The only histidine in this target sits in a loop at the binding site, among strands that offer both greasy patches and acidic side chains. The target is a DUF3558 domain-containing protein from Amycolatopsis, and the sequence shown may be one domain of it. The binder is a nanobody, numbered here sequentially along its chain. Every structure and every binding effect described below was computed, not measured.

Target sequence: MDPCALLGPGDRSSAGLNVLGVPKEINGARACDWTVPATFGVTITVDERHGLRDLEIERKTATKTKVGDRDALKVSDKKAADGTCAVLLGMGEKASVQIDVSNTNFTDTPLACERAVTVAGLAEPKLP

Starting nanobody: QVQLVETGGGLVQAGGSLRLSCATSGFTPATKMWGWYRQAPGKERELVASISMTGIRYYADSVKGRFTISRDNAKNTISLEMNSLKPDDTAVYYCNISLWGGGDGDNWGQGTQVTVSS

Predicted structure:
Amino acid sequence: MDPCALLGPGDRSSAGLNVLGVPKEINGARACDWTVPATFGVTITVDERHGLRDLEIERKTATKTKVGDRDALKVSDKKAADGTCAVLLGMGEKASVQIDVSNTNFTDTPLACERAVTVAGLAEPKLP
Amino acid sequence: QVQLVETGGGLVQAGGSLRLSCATSGFTPATKMWGWYRQAPGKERELVASISMTGIRYYADSVKGRFTISRDNAKNTISLEMNSLKPDDTAVYYCNISLWGGGDGDNWGQGTQVTVSS
Repeated sequence: MDPCALLGPGDRSSAGLNVLGVPKEINGARACDWTVPATFGVTITVDERHGLRDLEIERKTATKTKVGDRDALKVSDKKAADGTCAVLLGMGEKASVQIDVSNTNFTDTPLACERAVTVAGLAEPKLP
Repeated sequence: QVQLVETGGGLVQAGGSLRLSCATSGFTPATKMWGWYRQAPGKERELVASISMTGIRYYADSVKGRFTISRDNAKNTISLEMNSLKPDDTAVYYCNISLWGGGDGDNWGQGTQVTVSS
């Protein structure tokens, strides 16, 4: 699955991502990076080898949520408040999609989470 | 310009422990995943462990349960705690940023040598 294809042109506009994605590889998983200069970045990683239960996440940073009907996790360190947030979507028991957002100024974690949830909502309908 | 400095390597006996540190100086780009990599003589560099800005961790199967990656965003450092070391862990260890928005690609430091004797 191509992570860069999970956000089409309309999706990028809706998410405030007026840039093209740059394909990357992270830990053997395919990823796509969108960076809005001096504003924020989004990374979508499609991990076909690790389901949500296989990821090592500190429990106090994770909150159960939903994206559409899909179970998801929202991950942020509220004490660090460093303008970062992730939304993790299950793709069966052995695969996951990880959406990571980082604000460039490393502040305003609620905004990073809002951005992560928005991107997850745009990407989720394209997942099996 | 991001600078990466690895420290903490050394010679240990099998079963021993080491703690590696990676310090970054200056700018922290939007969206990144930090990783520890290693390269043994005659082998390709391999990812050992990674951690995201939000604390999501991954470990290679060969080190899972023995190595722990951690980060301190306030100090711009990441660490690799290595326990139950084996001779097969002998390598030069590097830290690097796996994702890089708007900046330079992969920058590699000098690395730190880890040697595990039997």

The histidine is target His50, which lay against binder Tyr58. Nearby, binder Ile56 in CDR2 sat on target Ile57 and Leu88, while Met33 (CDR1) and Leu99 (CDR3) covered target Ile26. Binder Ser50 hydrogen-bonded to target Asn27. This starting design was the first template; a variant replaced it only if it was predicted to bind better.

## Variant 1: Arg57→Tyr

Arg57, in CDR2, paired with target Glu56 through a hydrogen bond between the two backbones. The mutation to Tyr left predicted binding about level, so the template stayed as it was. Tyr57 kept the backbone bond, lay against Glu56 and Glu58, and hydrogen-bonded to Glu58, while the modelled pose shifted. Removing a positive charge near two acidic residues may have offset the added contacts.

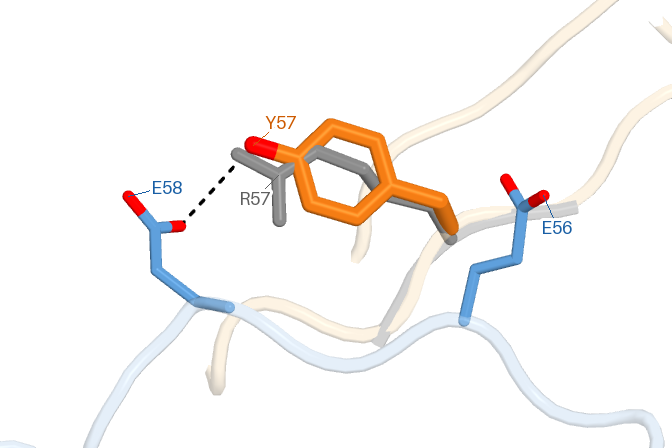
Arg57→Tyr beside target Glu56 and Glu58, with the old side chain in gray, the new one in orange and the target's residues in blue. Each close-up shows one of several predicted models, with close polar atoms joined by dashes; a bond that most other predictions lack is treated as absent in the text.

## Variant 2: Leu99→Phe

Leu99, in CDR3, rested on target Ile26. With Phe in its place the variant was computed to be neither clearly superior nor inferior, and the template was kept. Phe99 reached further, touching Lys24, Ile26, Asp33 and Thr43, and neighboring Trp100 gained contacts with Glu25. Both side chains are hydrophobic and suit Ile26, which may be why the exchange mattered little.

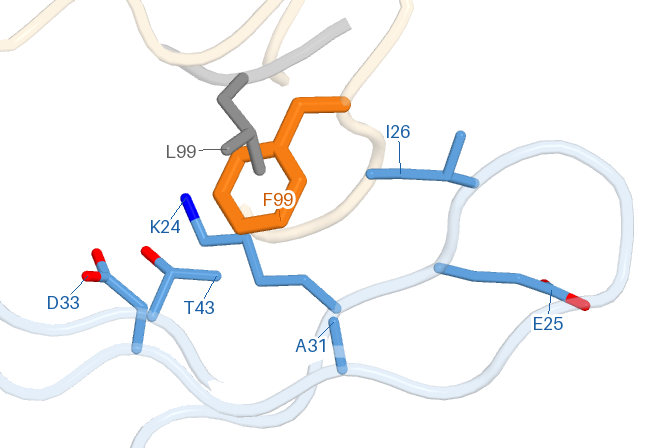
Leu99→Phe near target Lys24, Glu25, Ile26, Ala31, Asp33 and Thr43, with the old binder laid onto the new pose.

## Variant 3: Ile56→Asn

Ile56, in the middle of CDR2, was buried against target Ile57 and Leu88. Changing it to Asn was computed to be strongly unfavorable, and the template was retained. The model could not place this variant reliably, so no new contacts can be described. The likely reason is polarity: Asn is a poor match for a hydrophobic patch.

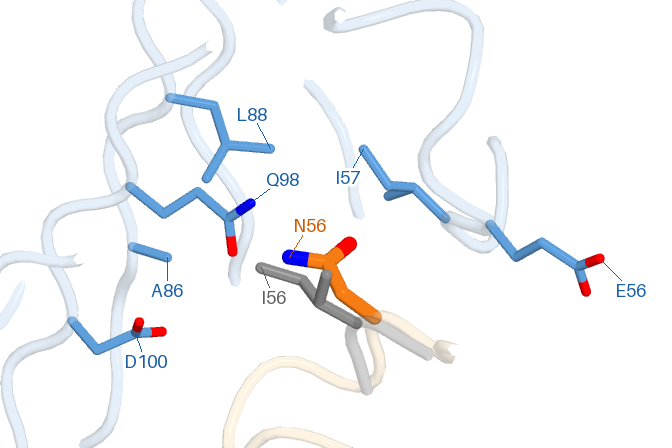
Ile56→Asn near target Glu56, Ile57, Ala86, Leu88, Gln98 and Asp100, with the variant laid onto the earlier design's pose.

## Variant 4: Ser50→Phe/Thr54→Lys

Two CDR2 residues changed together. Ser50 hydrogen-bonded to target Asn27, and Thr54 lay against Thr84, Cys85 and Ala86. Predicted binding was much weaker, and neither mutation was carried forward. Again the model gave no trustworthy placement. Phe cannot replace the side-chain hydrogen bonding of Ser, and Lys is longer and charged where Thr was compact; either change, or both, could be to blame, since they were not tested separately.

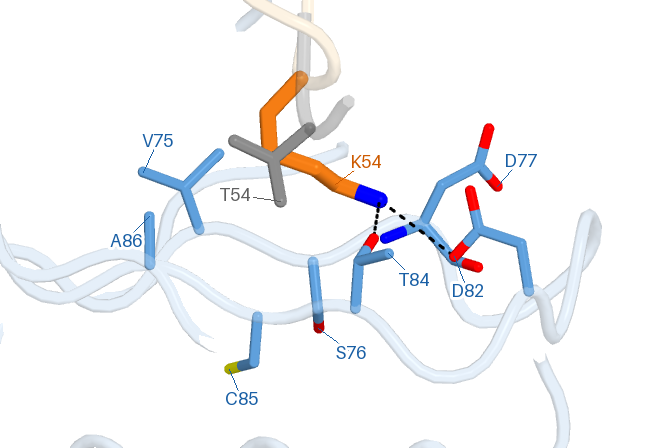
Thr54→Lys, one of the two mutations, near target Val75, Ser76, Asp77, Asp82, Thr84, Cys85 and Ala86.

## Variant 5: Gly101→Tyr

Gly101, in CDR3, only grazed target Asp33. Putting Tyr there left the score essentially unchanged, and the template stood. The large new side chain settled on no lasting partner in the target, which fits an outcome with neither gain nor loss.

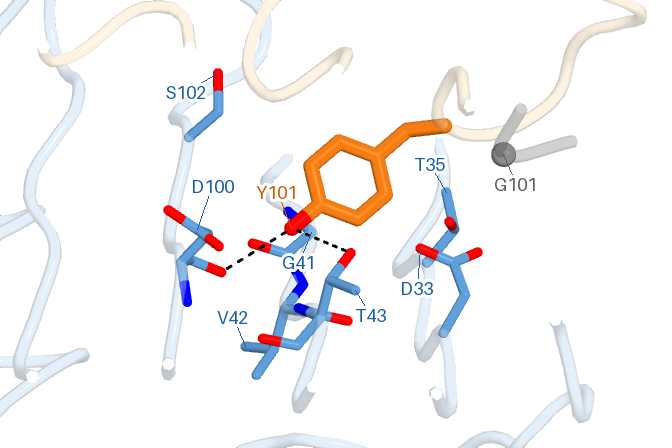
Gly101→Tyr near target Asp33, Thr35, Gly41, Val42, Thr43, Asp100 and Ser102.

## Variant 6: Gly101→Ser

The same glycine, with its slight contact to Asp33, was next changed to Ser. Expected affinity was again about equal, so Gly101 remained. Ser101 made only a marginal contact with Lys24. A small side chain with so little to touch would not be expected to change much.

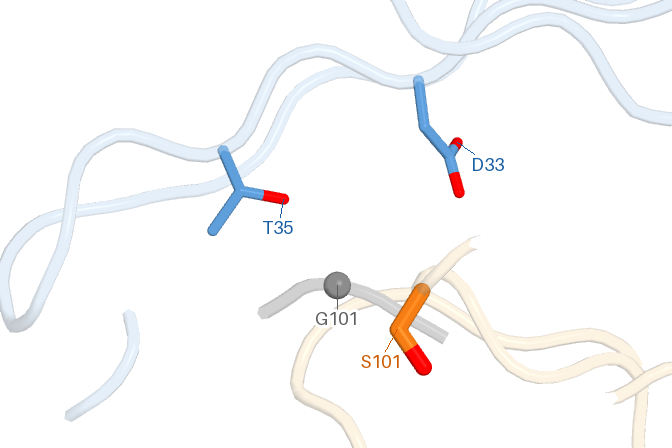
Gly101→Ser near target Asp33 and Thr35.

## Variant 7: Tyr58→Thr

Tyr58, in CDR2, lay against target His50. Its replacement by Thr was predicted to bind about as well as the template, which did not change. Thr58 still touched His50 despite having no aromatic ring. That retained contact may explain why the smaller side chain was tolerated.

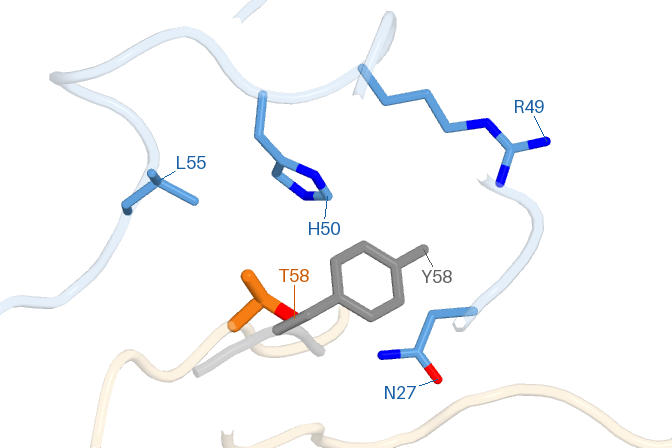
Tyr58→Thr near target Asn27, Arg49, His50 and Leu55.

## Variant 8: Lys32→Val

Lys32, in CDR1, had no lasting contact with the target. Val at this position was expected to enhance affinity by a large margin, and the variant became the new template. The pose shifted, and Val32 now lay against target Ile26 and Thr43. Elsewhere, Thr54 reached Val75, Trp100 reached Gly41, and the backbone of Gly101 hydrogen-bonded to Asp33. An uncharged, hydrophobic side chain probably suits the ground beside Ile26 better than Lys does.

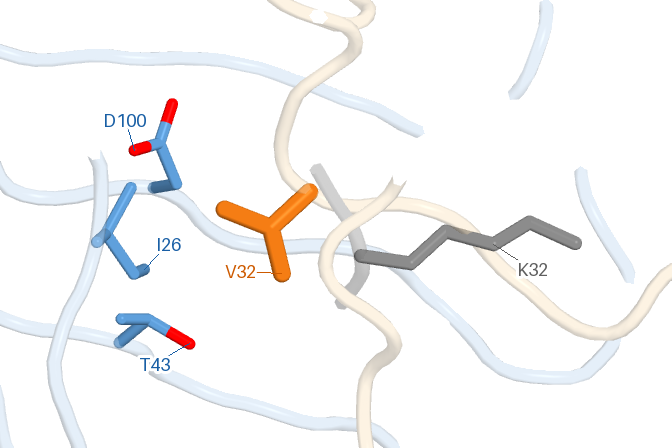
Lys32→Val near target Ile26, Thr43 and Asp100.

## Variant 9: Gly55→Asn/Tyr58→Phe

Two CDR2 positions changed on the Val32 template. Gly55 just reached target Glu56; Tyr58 both hydrogen-bonded to His50 and lay against it. The pair was superior by the score, and both mutations were carried forward. Asn55 made only slight contacts with Glu56 and Asp77. Phe58 gave up the hydrogen bond but covered Leu55 as well as His50, and Trp100 gained a contact with Asp33. Phe's greater hydrophobicity may suit Leu55, though the pair does not show which mutation mattered.

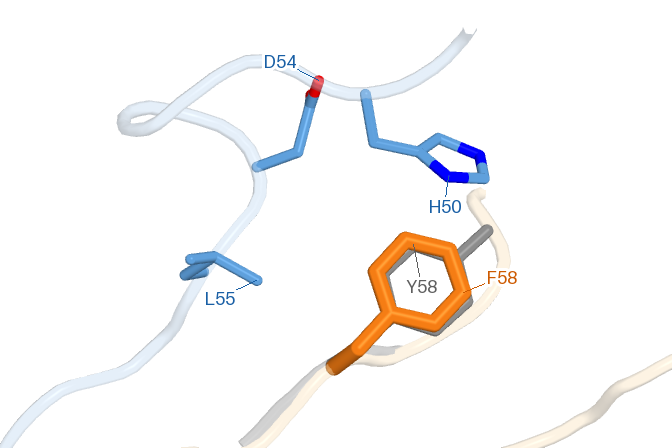
Tyr58→Phe, one of the two mutations, near target His50, Asp54 and Leu55.

## Variant 10: Arg57→Pro

Arg57 still held its backbone-to-backbone hydrogen bond with target Glu56. Pro in its place was predicted to weaken binding severely, and Arg57 was kept. The modelled complex was too uncertain to read contacts from. Proline's ring restricts the main chain, and here the main chain itself made the contact, so that bond was probably disturbed.

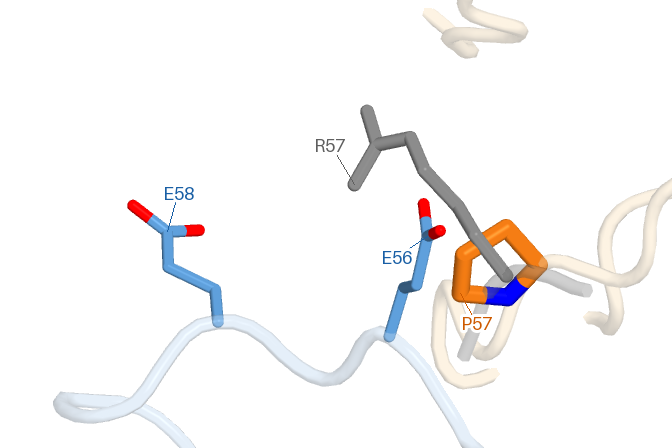
Arg57→Pro near target Glu56 and Glu58.

## Variant 11: Ile56→Leu

In the current template Ile56 touched Leu55, Ile57, Val75 and Leu88 of the target. Exchanging it for Leu was computed to be highly unfavorable, and the template held. No dependable pose emerged. Leu is equally hydrophobic in character and the same size, so polarity cannot account for this; the different branching of the side chain may fit the pocket poorly, but the contacts do not settle it.

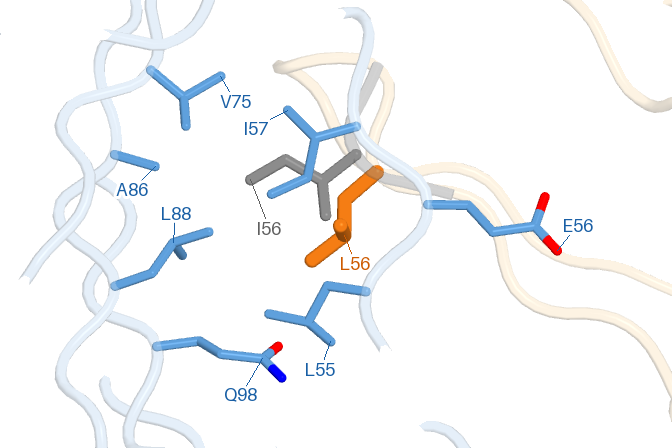
Ile56→Leu near target Leu55, Glu56, Ile57, Val75, Ala86, Leu88 and Gln98.

## Variant 12: Trp100→Phe

Trp100, in CDR3, hydrogen-bonded to target Asp33 and Thr43 and lay against both, along with Gly41, Val42, Asp100, Val101 and Ser102. With Phe, predicted binding was stronger, and the variant became the template. Phe100 kept its contacts with Gly41, Val42, Asp100, Val101 and Ser102 but lost those with Asp33 and Thr43. Binder Asp104 formed a salt bridge with target Lys24, while Met53 let go of Ser102. A smaller aromatic ring may simply fit this surface better.

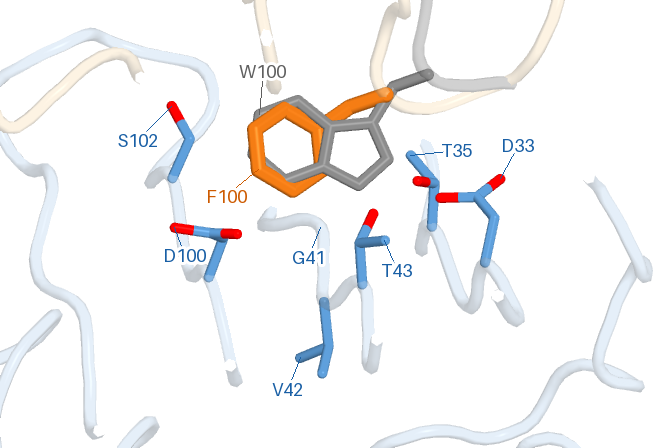
Trp100→Phe near target Asp33, Thr35, Gly41, Val42, Thr43, Asp100 and Ser102.

## Variant 13: Tyr59→Asn/Gly101→Glu

Tyr59, in CDR2, lay against target Glu56, and the backbone of Gly101 now hydrogen-bonded to Asp33 and Thr35. Together the two mutations were expected to reduce affinity greatly, and neither was kept. Asn59 hydrogen-bonded to Glu56, but Glu101 only skimmed Lys24 and Glu25, and the backbone bonds at 101 were gone. Ala30 lost Phe106, and Val32 lost Ile26 and Thr43. A negative charge near Asp33 and Glu25 is a plausible problem, though the shares of the two mutations remain unknown.

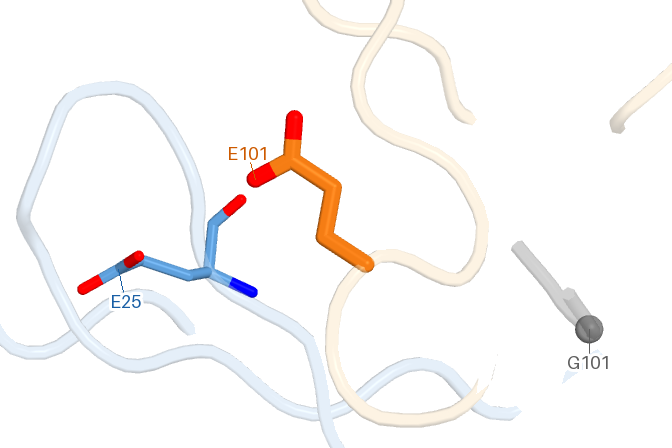
Gly101→Glu, one of the two mutations, near target Glu25, with the old binder laid onto the new pose.

## Variant 14: Phe100→Tyr

Phe100 covered target Gly41, Val42, Asp100, Val101 and Ser102. Adding a hydroxyl, as Tyr does, made no real difference to the predicted binding, and Phe100 stayed. Tyr100 touched Gly41, Val42, Asp100 and Ser102, and its side chain hydrogen-bonded to the backbone of Asp100 and Val101. The salt bridge between Asp104 and Lys24 disappeared. The new polar contacts may have balanced that loss.

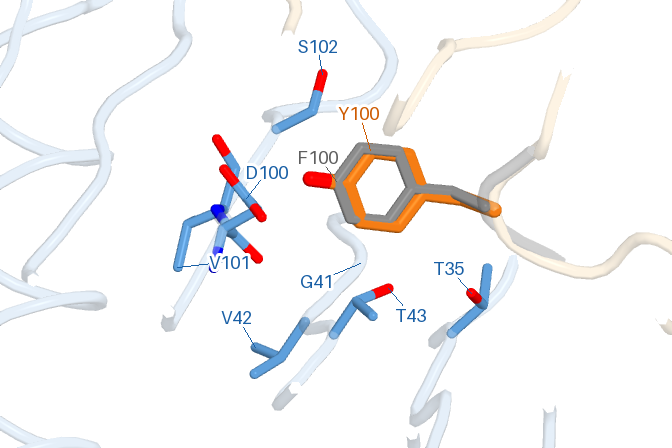
Phe100→Tyr near target Thr35, Gly41, Val42, Thr43, Asp100, Val101 and Ser102.

## Variant 15: Phe58→Tyr/Asp104→Ser

Phe58 lay against target His50 and Leu55, and Asp104 held its salt bridge with Lys24. Changing both gave a predicted affinity close to the template's, so neither was adopted. Tyr58 regained a hydrogen bond to His50 but lost Leu55. Ser104 only brushed Pro23, while the backbone of Gly102 hydrogen-bonded to Lys24. Gains and losses may have cancelled, but the pairing hides each mutation's own effect.

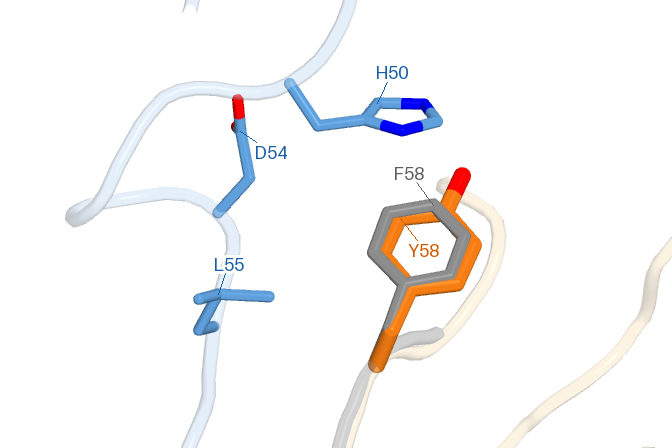
Phe58→Tyr, one of the two mutations, near target His50, Asp54 and Leu55.

## The best design

The best design was the template set by Trp100→Phe, which also carried Lys32→Val, Gly55→Asn and Tyr58→Phe. Its predicted binding was far stronger than the starting design's, and its modelled interface was confident.

Final nanobody: QVQLVETGGGLVQAGGSLRLSCATSGFTPATVMWGWYRQAPGKERELVASISMTNIRFYADSVKGRFTISRDNAKNTISLEMNSLKPDDTAVYYCNISLFGGGDGDNWGQGTQVTVSS

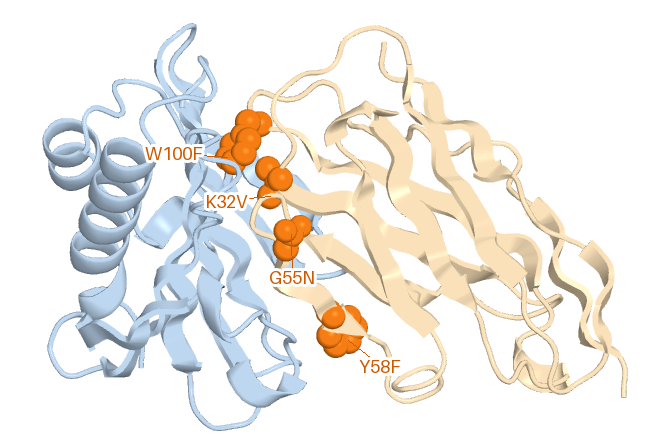
The whole final complex, with the target in pale blue, the binder in pale orange and the side chains that differ from the start as orange spheres.

## What this target wants from a binder

The predictions favor a hydrophobic core with precise shape. Binder position 56 was the strictest: Ile was favored over both polar Asn and similar-sized Leu against target Leu55, Ile57, Val75 and Leu88. At position 32, Val was strongly favored over Lys beside Ile26 and Thr43. Position 99 accepted Leu or Phe over Ile26. Position 100 favored a single aromatic ring, Phe or Tyr, over the bulkier Trp.

Around His50, position 58 was forgiving: Thr matched Tyr, and Phe came out ahead only alongside Asn55. Position 57 works through its backbone; Arg and Tyr scored alike, but Pro is best avoided. Gly101 accepted Ser or Tyr before its backbone hydrogen bonds had formed, so those results may not carry over to the final design. Glu there is a risk near Asp33 and Glu25, although it was tried only with Tyr59→Asn. Keeping Ser50 and Thr54 is the cautious choice, since they were changed only together. The salt bridge from Asp104 to Lys24 looks helpful but not essential, as variants without it scored about the same.